Interviewer: The target is a PIN domain-containing protein from Cyanophyceae.

Target sequence: MTVVLDTCALIWWSLDPDLLSAPAKVVCYEMELKKNGLIASISLWEIALKVQRGKLDLGVDLDLYIDTLLRSNVVRVVPIDVGLWVESVRLDWEHRDPADRVVVALAKQHEAQLLTKDAVIQDFYLKTVW

Starting binder: QDEKLDELQQEMEDILEALIKLAKEGKGSEEEIEKLEKKLREVVKEAIKYIKENYPDIKVERINSGHFYMNALRAAYEEKIANQ

The predicted pose of the binder on its target:
């Protein structure tokens, strides 16, 4: 089964996995063996923005972080095509955050588990893990 | 090709498989899971030390191991946090 990470889960899994909950750790252990993780490209945009604003320190520069993440092949970065954007808008969900809507639309498209601590997402999408 | 890294990768994967098995079967006590997680962290620390000593620059080394790349990121992050 495919697993999608939201931005926060990606940060913790990639940098400090001890911050993951016990169920999230198990999902990530399996993801590392099966290489079945997905992230929406907008999550990398969010990371880039946080780094630029001094709100996130990756320990390395951003380009090296992204290159290393991609070379691992544990997760794949999914570009956001027209179909995914349209599906994100069509979600019958009041939550307005575009990144959250894209991540949920991606998870629905793949019938995936979604690794997220965000209660607003958890209330909407049934296959969440934290 | 680095045989030491391959050995460390295999050990990490064996521990990951054991952790998943315990979690899915519902048989693992919290103590058994914690012991395996501690062992995994020790193997990861050994890998980090080896990487720092033999690959001080994480630039484009063609090592076919996802665990190597993720452990390199975590090593850089841990070093940054330790120096706070």
């Amino acid at each position: 089964m495919t697993v999608v990470l939201d931005t926060c889960a990606l940060i913790w899994w990639s940098l400090d996995p001890d911050l993951l909950s016990a169920p999230a750790k198990v999902v990530c252990y399996e993801m590392e063996l099966k290489k079945n993780g997905l992230i929406a490209s907008i999550s990398l945009w969010e990371i880039a923005l946080k780094v630029q604003r001094g709100k996130l320190d990756l320990g390395v520069d951003l380009d090296l972080y992204i290159d290393t993440l991609l070379r691992s092949n544990v997760v794949r970065v999914v570009p956001i095509d027209v179909g995914l954007w349209v599906e994100s808008v069509r979600l019958d969900w009041e939550h307005r955050d575009p990144a959250d809507r894209v991540v949920v639309a991606l998870a629905k498209q793949h019938e995936a588990q979604l690794l997220t601590k965000d209660a607003v997402i958890q209330d909407f999408y049934l296959k969440t893990v934290w | 090709q680095d045989e030491k890294l391959d050995e460390l990768q295999q050990e990490m994967e064996d521990i990951l498989e054991a952790l998943i098995k315990l979690a899915k079967e519902g048989k693992g006590s919290e103590e058994e899971i914690e012991k395996l997680e501690k062992k995994l962290r020790e193997v990861v620390k050994e890998a980090i030390k080896y990487i720092k000593e033999n690959y001080p620059d994480i630039k484009v080394e063609r090592i076919n191991s996802g665990h190597f790349y993720m452990n390199a990121l975590r090593a850089a992050y841990e070093e940054k946090i330790a120096n706070q």

All effects on binding described here, like the structures themselves, are computed predictions, not laboratory measurements.

What does Glu37→Lys + Leu73→Val + Lys80→Asn do to the binder?

Designer: It ranks worse, so the starting design remains the template. In the template, Glu37 hydrogen-bonds to target Tyr29, Leu73 rests against target Tyr65 and Thr68, and Lys80 forms a salt bridge with target Asp57. The variant cannot be placed reliably, and no single substitution can be blamed.

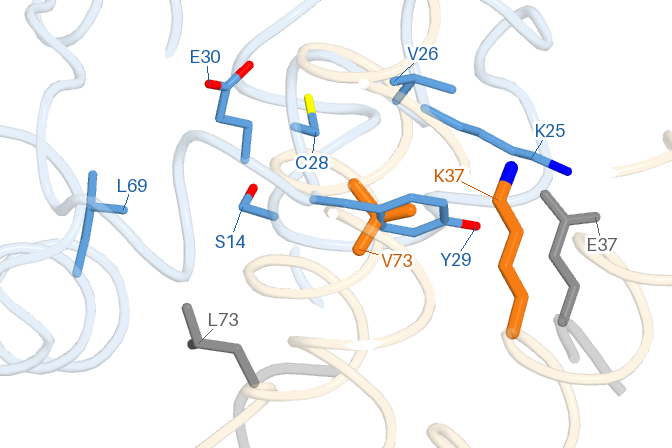
Leu73→Val and Glu37→Lys near target Ser14, Tyr29 and Leu69, with old side chains gray, new ones orange and target residues blue. Each close-up shows one of several predicted models, with close polar atoms joined by dashes; the text counts only contacts that most of the models share.

Interviewer: And Ile20→Gln + Val60→Glu + Arg62→Gln?

Designer: That is a poorer predicted binder, with an uncertain pose. Binder Val60 and Arg62 have no consistent target partners, whereas Ile20 in helix 1 lies against target Tyr29, Glu30 and Leu33. Making that hydrophobic contact polar may be the cost.

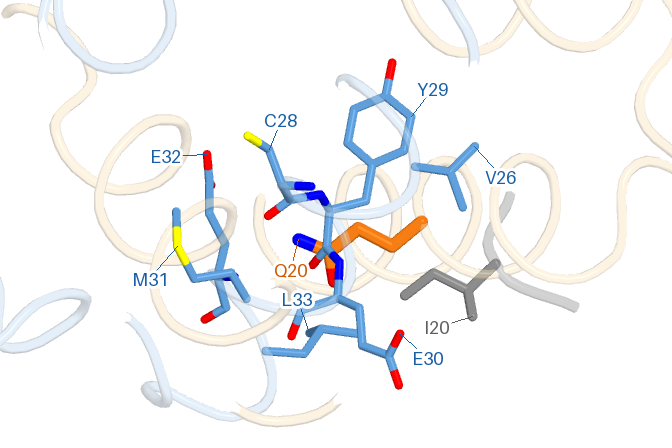
Ile20→Gln near target Tyr29, Glu30 and Leu33.

Interviewer: What about Leu16→Lys?

Designer: It is expected to be a far stronger binder and becomes the template. This helix 1 lysine keeps leucine's contacts with target Tyr29 and Leu33 and adds a salt bridge to target Glu32. Its hydrocarbon stem probably stands in for leucine while its charged tip reaches the acid. Binder Tyr77 loses contact with target Asp16.

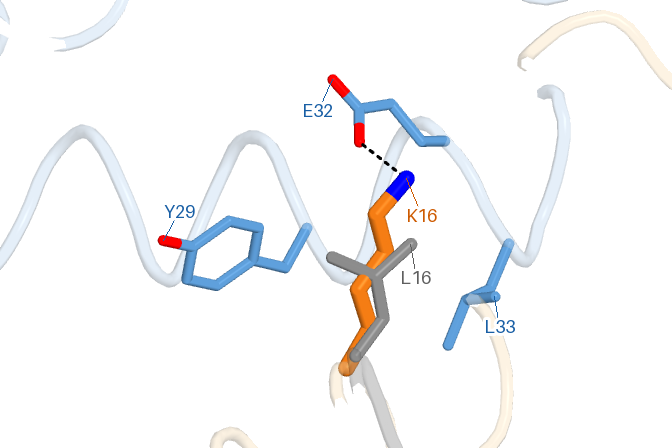
Leu16→Lys with target Tyr29, Glu32 and Leu33.

Interviewer: How does Tyr69→Asp fare?

Designer: The calculation disfavors it. In helix 3, the tyrosine covers target Thr68, Arg71 and Ser72, while aspartate reaches only Ser72, perhaps being too short and polar. The binder shifts, finding other contacts but breaking the salt bridge from its Arg74 to target Glu32.

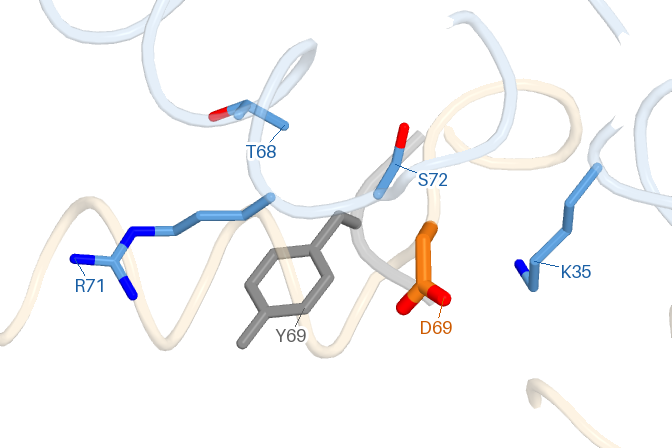
Tyr69→Asp with target Thr68, Arg71 and Ser72.

Interviewer: And Met70→Asp?

Designer: It is predicted to be tolerated, ranking about level, so the template stays. Methionine in helix 3 nestles against target Trp13, Ser14, Leu69 and Ser72. Aspartate gives that up and sits near the like-charged target Glu32, while the pose shifts and binder Arg74 loses its salt bridge. These contacts don't explain the level ranking.

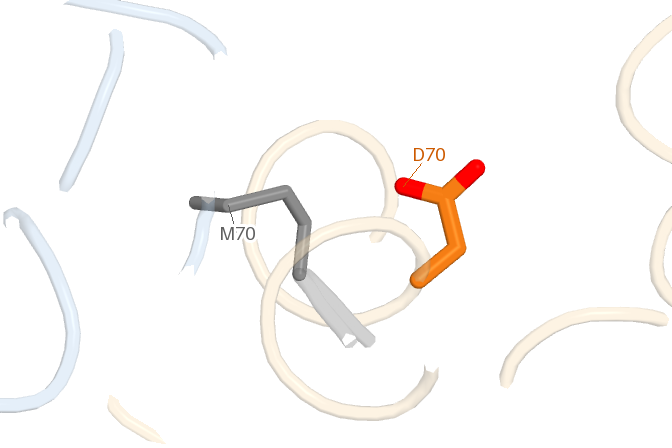
Met70→Asp on the binder.

Interviewer: What happens with Lys59→Leu + Ala72→Leu + Ala76→Leu?

Designer: The combination is predicted to be advantageous, and all three enter the template. Loop residue Leu59 meets target Leu64, where lysine had no lasting contact. In helix 3, Leu76 sits against target Val60, which alanine only grazed, while position 72 stays out of steady contact. Extra hydrophobic burial plausibly helps, though the credit cannot be divided.

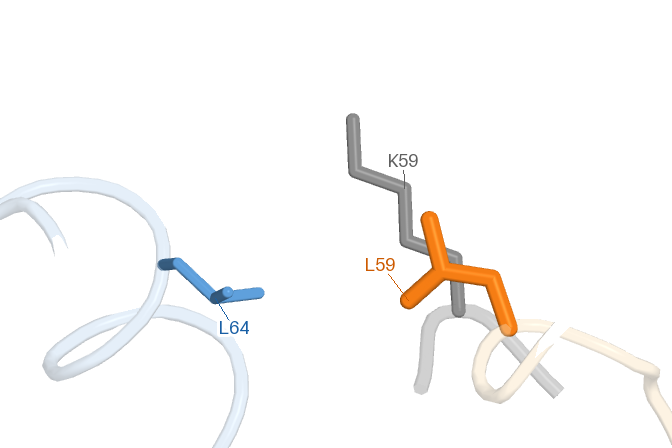
Lys59→Leu with target Leu64.

Interviewer: How about Glu13→Ala + Leu19→Glu + Ile20→Lys?

Designer: This helix 1 variant ranks worse. Position 13 lets go of target Leu33, and Lys20 merely brushes that residue, abandoning isoleucine's contacts with target Tyr29 and Glu30. Glu19 stays on Tyr29 and adds a hydrogen bond. Despite new contacts elsewhere, binder Lys16 loses its packing and salt bridge, which may outweigh the gains.

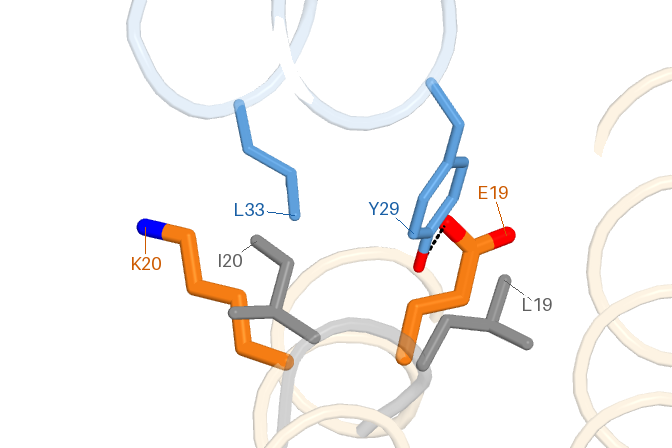
Ile20→Lys and Leu19→Glu with target Tyr29 and Leu33.

Interviewer: And Glu13→Ala alone?

Designer: It is predicted to be severely damaging. Glutamate leans on target Leu33, which alanine scarcely reaches, and binder Lys80 loses its salt bridge to target Asp57. Such modest changes don't readily account for so large a drop.

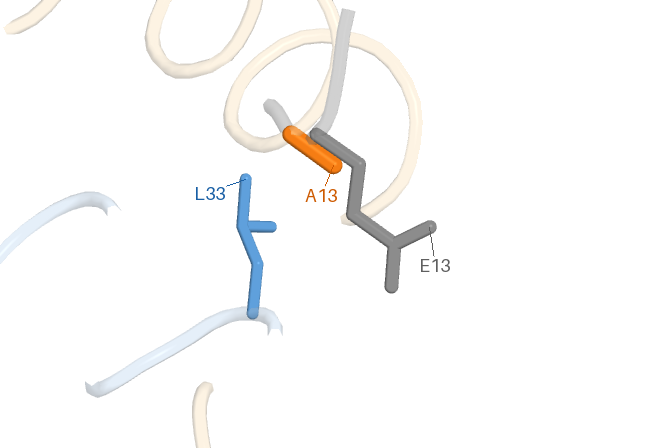
Glu13→Ala with target Leu33.

Interviewer: What does Met70→Ala do?

Designer: A weaker binder is expected. Alanine keeps none of methionine's contacts with target Trp13, Ser14, Leu69 and Ser72. The pose shifts, and binder Leu73 leaves target Leu15. In this template, methionine's long, flexible side chain may help seat helix 3.

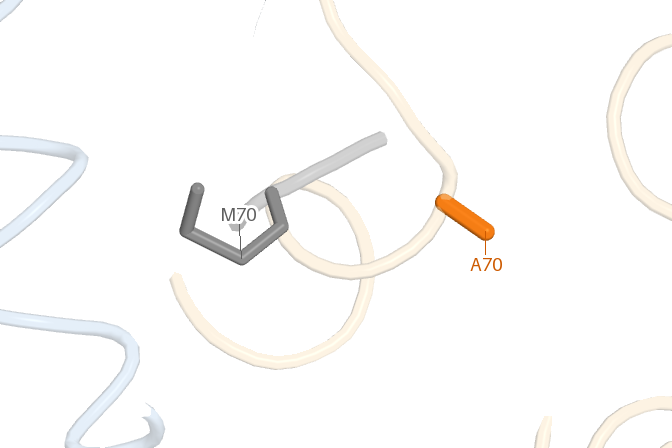
Met70→Ala on the binder.

Interviewer: And Leu73→Tyr?

Designer: It is disfavored by the calculation. Leucine fits among target Leu15, Tyr65 and Thr68, whereas tyrosine finds no stable partner and the binder adopts a different pose. The ring is probably too bulky for that space.

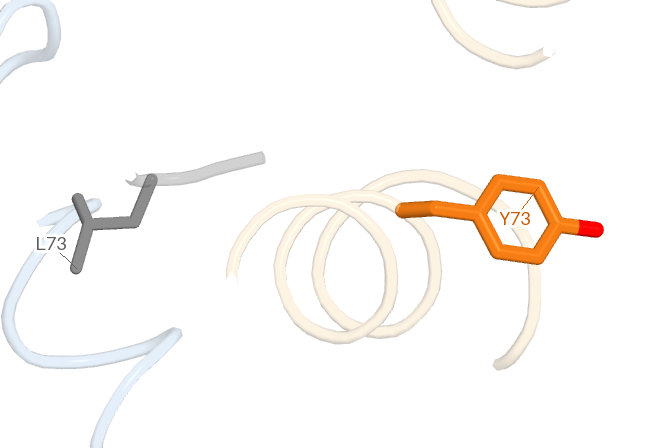
Leu73→Tyr on the binder.

Interviewer: What about Ile81→Val?

Designer: The ranking hardly moves, and the template is kept. Neither side chain at this helix 3 position steadily engages the target. The salt bridge from binder Lys80 to target Asp57 disappears here too, suggesting that it is dispensable.

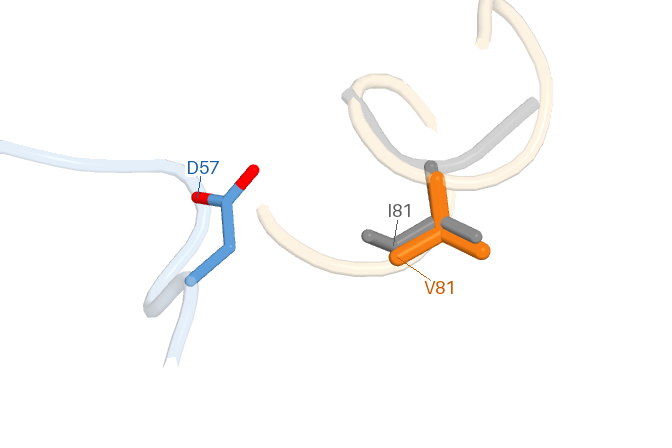
Ile81→Val with target Asp57.

Interviewer: How does Leu19→Ile fare?

Designer: It is a better predicted binder and becomes the template. Both isomers lie against target Tyr29, but binder Glu37 in helix 2 now also presses on that tyrosine, giving up a salt bridge to target Lys25. Branching closer to the backbone may allow a snugger fit around the ring.

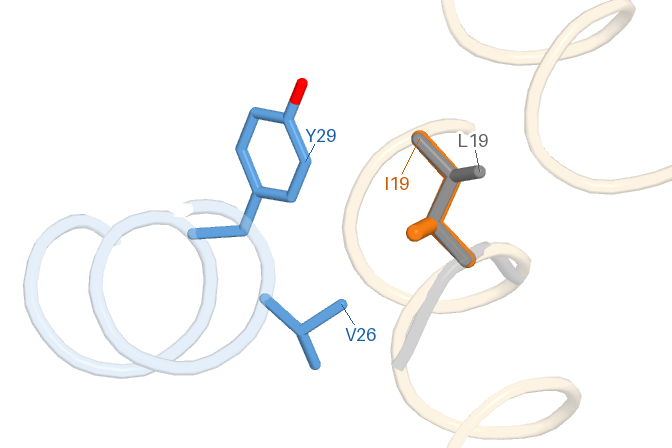
Leu19→Ile with target Val26 and Tyr29.

Interviewer: And Asp57→Gly in the binder?

Designer: It is predicted to be neutral and is not carried forward. This loop position makes no persistent target contact with either residue, which fits the lack of change.

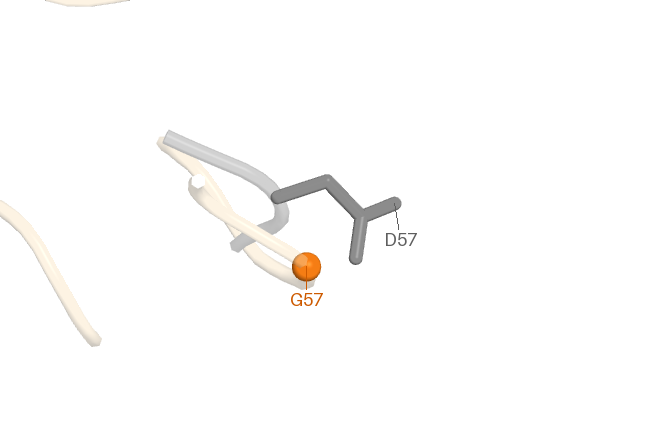
Asp57→Gly on the binder.

Interviewer: What does Met70→Asp do on the current template?

Designer: This time it ranks worse. Aspartate again forfeits methionine's packing and approaches the negative target Glu32. As the pose shifts, binder Tyr69 leaves target Arg71, and binder Arg74 loses its hold on target Trp13 and Leu15. Given the earlier level ranking, the cost apparently depends on the rest of the binder.

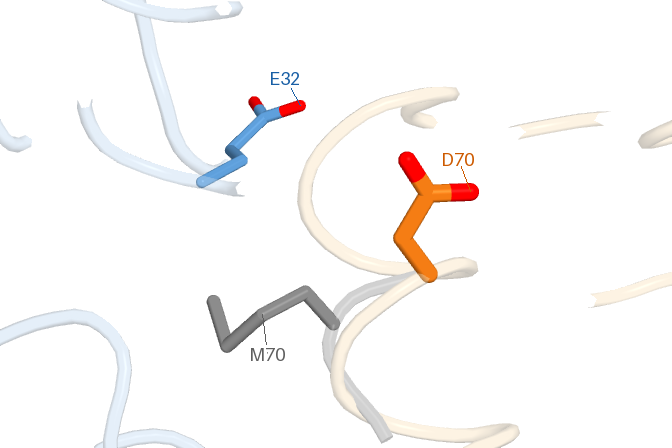
Met70→Asp with target Glu32.

Interviewer: How about Glu13→Phe + Gly66→Asn + Tyr77→Phe?

Designer: That is expected to be a much weaker binder. Phe13 still touches target Leu33, but loop position 66 loses its faint contact with target Arg71 and Ser72, and Phe77 lacks tyrosine's contacts with target Leu15 and Leu58. Binder Glu37 also trades its packing on target Tyr29 for the earlier salt bridge. Any of the substitutions could be responsible.

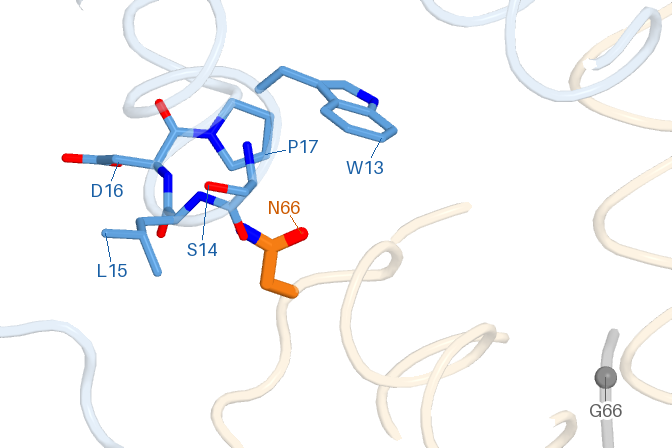
Gly66→Asn near target Trp13, Leu15 and Pro17.

Interviewer: And Arg74→Tyr?

Designer: It is predicted to be damaging. This helix 3 arginine hydrogen-bonds to the backbone of target Trp13, lies along target Leu15 and Pro17, and pairs with target Glu32. Tyrosine preserves none of this, and the binder sits differently. A neutral ring presumably cannot replace arginine's combination of flexible reach and charge.

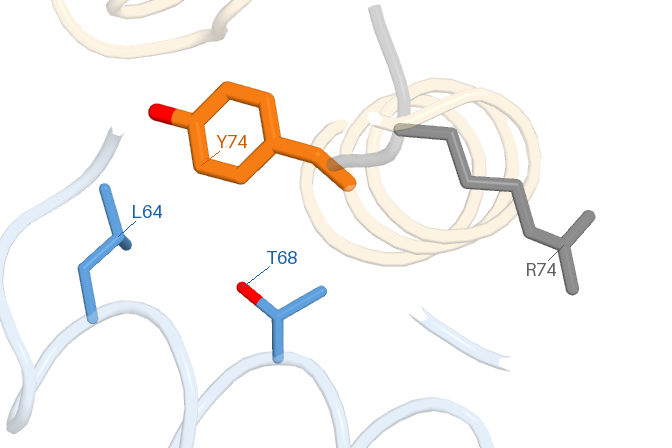
Arg74→Tyr near target Leu64 and Thr68.

Interviewer: What about Tyr69→Leu?

Designer: It is predicted to be tolerated, with no clear gain, so tyrosine stays. Leucine loses target Thr68 but retains target Arg71 and Ser72, and binder Gly66 gains a backbone-to-backbone hydrogen bond with that serine. Set beside aspartate, this suggests that nonpolar bulk matters more here than an aromatic ring.

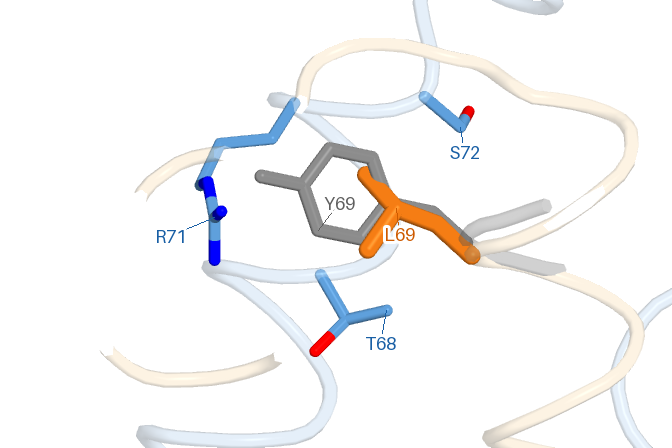
Tyr69→Leu with target Thr68, Arg71 and Ser72.

Interviewer: Which design is best overall?

Designer: The one carrying Leu16→Lys + Leu19→Ile + Lys59→Leu + Ala72→Leu + Ala76→Leu. It ranks far better than the start, and its interface is confidently predicted.

Final sequence: QDEKLDELQQEMEDIKEAIIKLAKEGKGSEEEIEKLEKKLREVVKEAIKYIKENYPDILVERINSGHFYMNLLRALYEEKIANQ

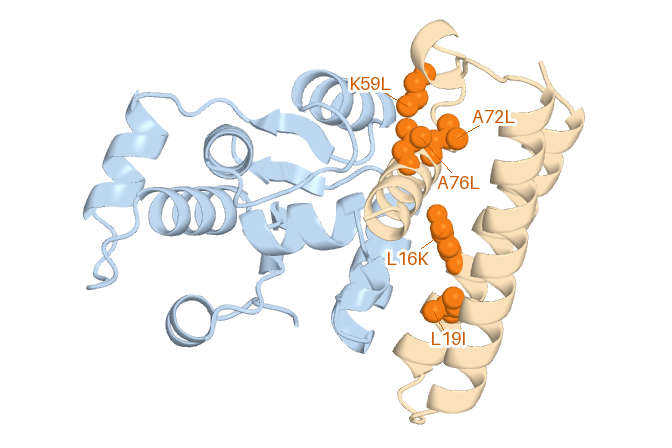
The final complex, with the target pale blue, the binder pale orange and side chains that differ from the start as orange spheres.

Interviewer: So what does this target want from a binder?

Designer: Along helix 1, the predictions favor covering target Tyr29 and Leu33 while pairing with nearby acids. Binder Lys16 does both, supported by Glu13 and the branched hydrophobic Ile19 and Ile20.

Along helix 3, they favor a sizeable side chain such as tyrosine or leucine at binder position 69, methionine at 70, leucine at 73 and arginine at 74, which shares target Glu32 with Lys16. Binder Leu59, Leu76 and Tyr77 extend the hydrophobic contact, though their evidence comes only from combined substitutions.

The predictions argue against alanine at binder position 13 or 70, aspartate at 69 and, in the improved template, at 70, and tyrosine at 73 or 74.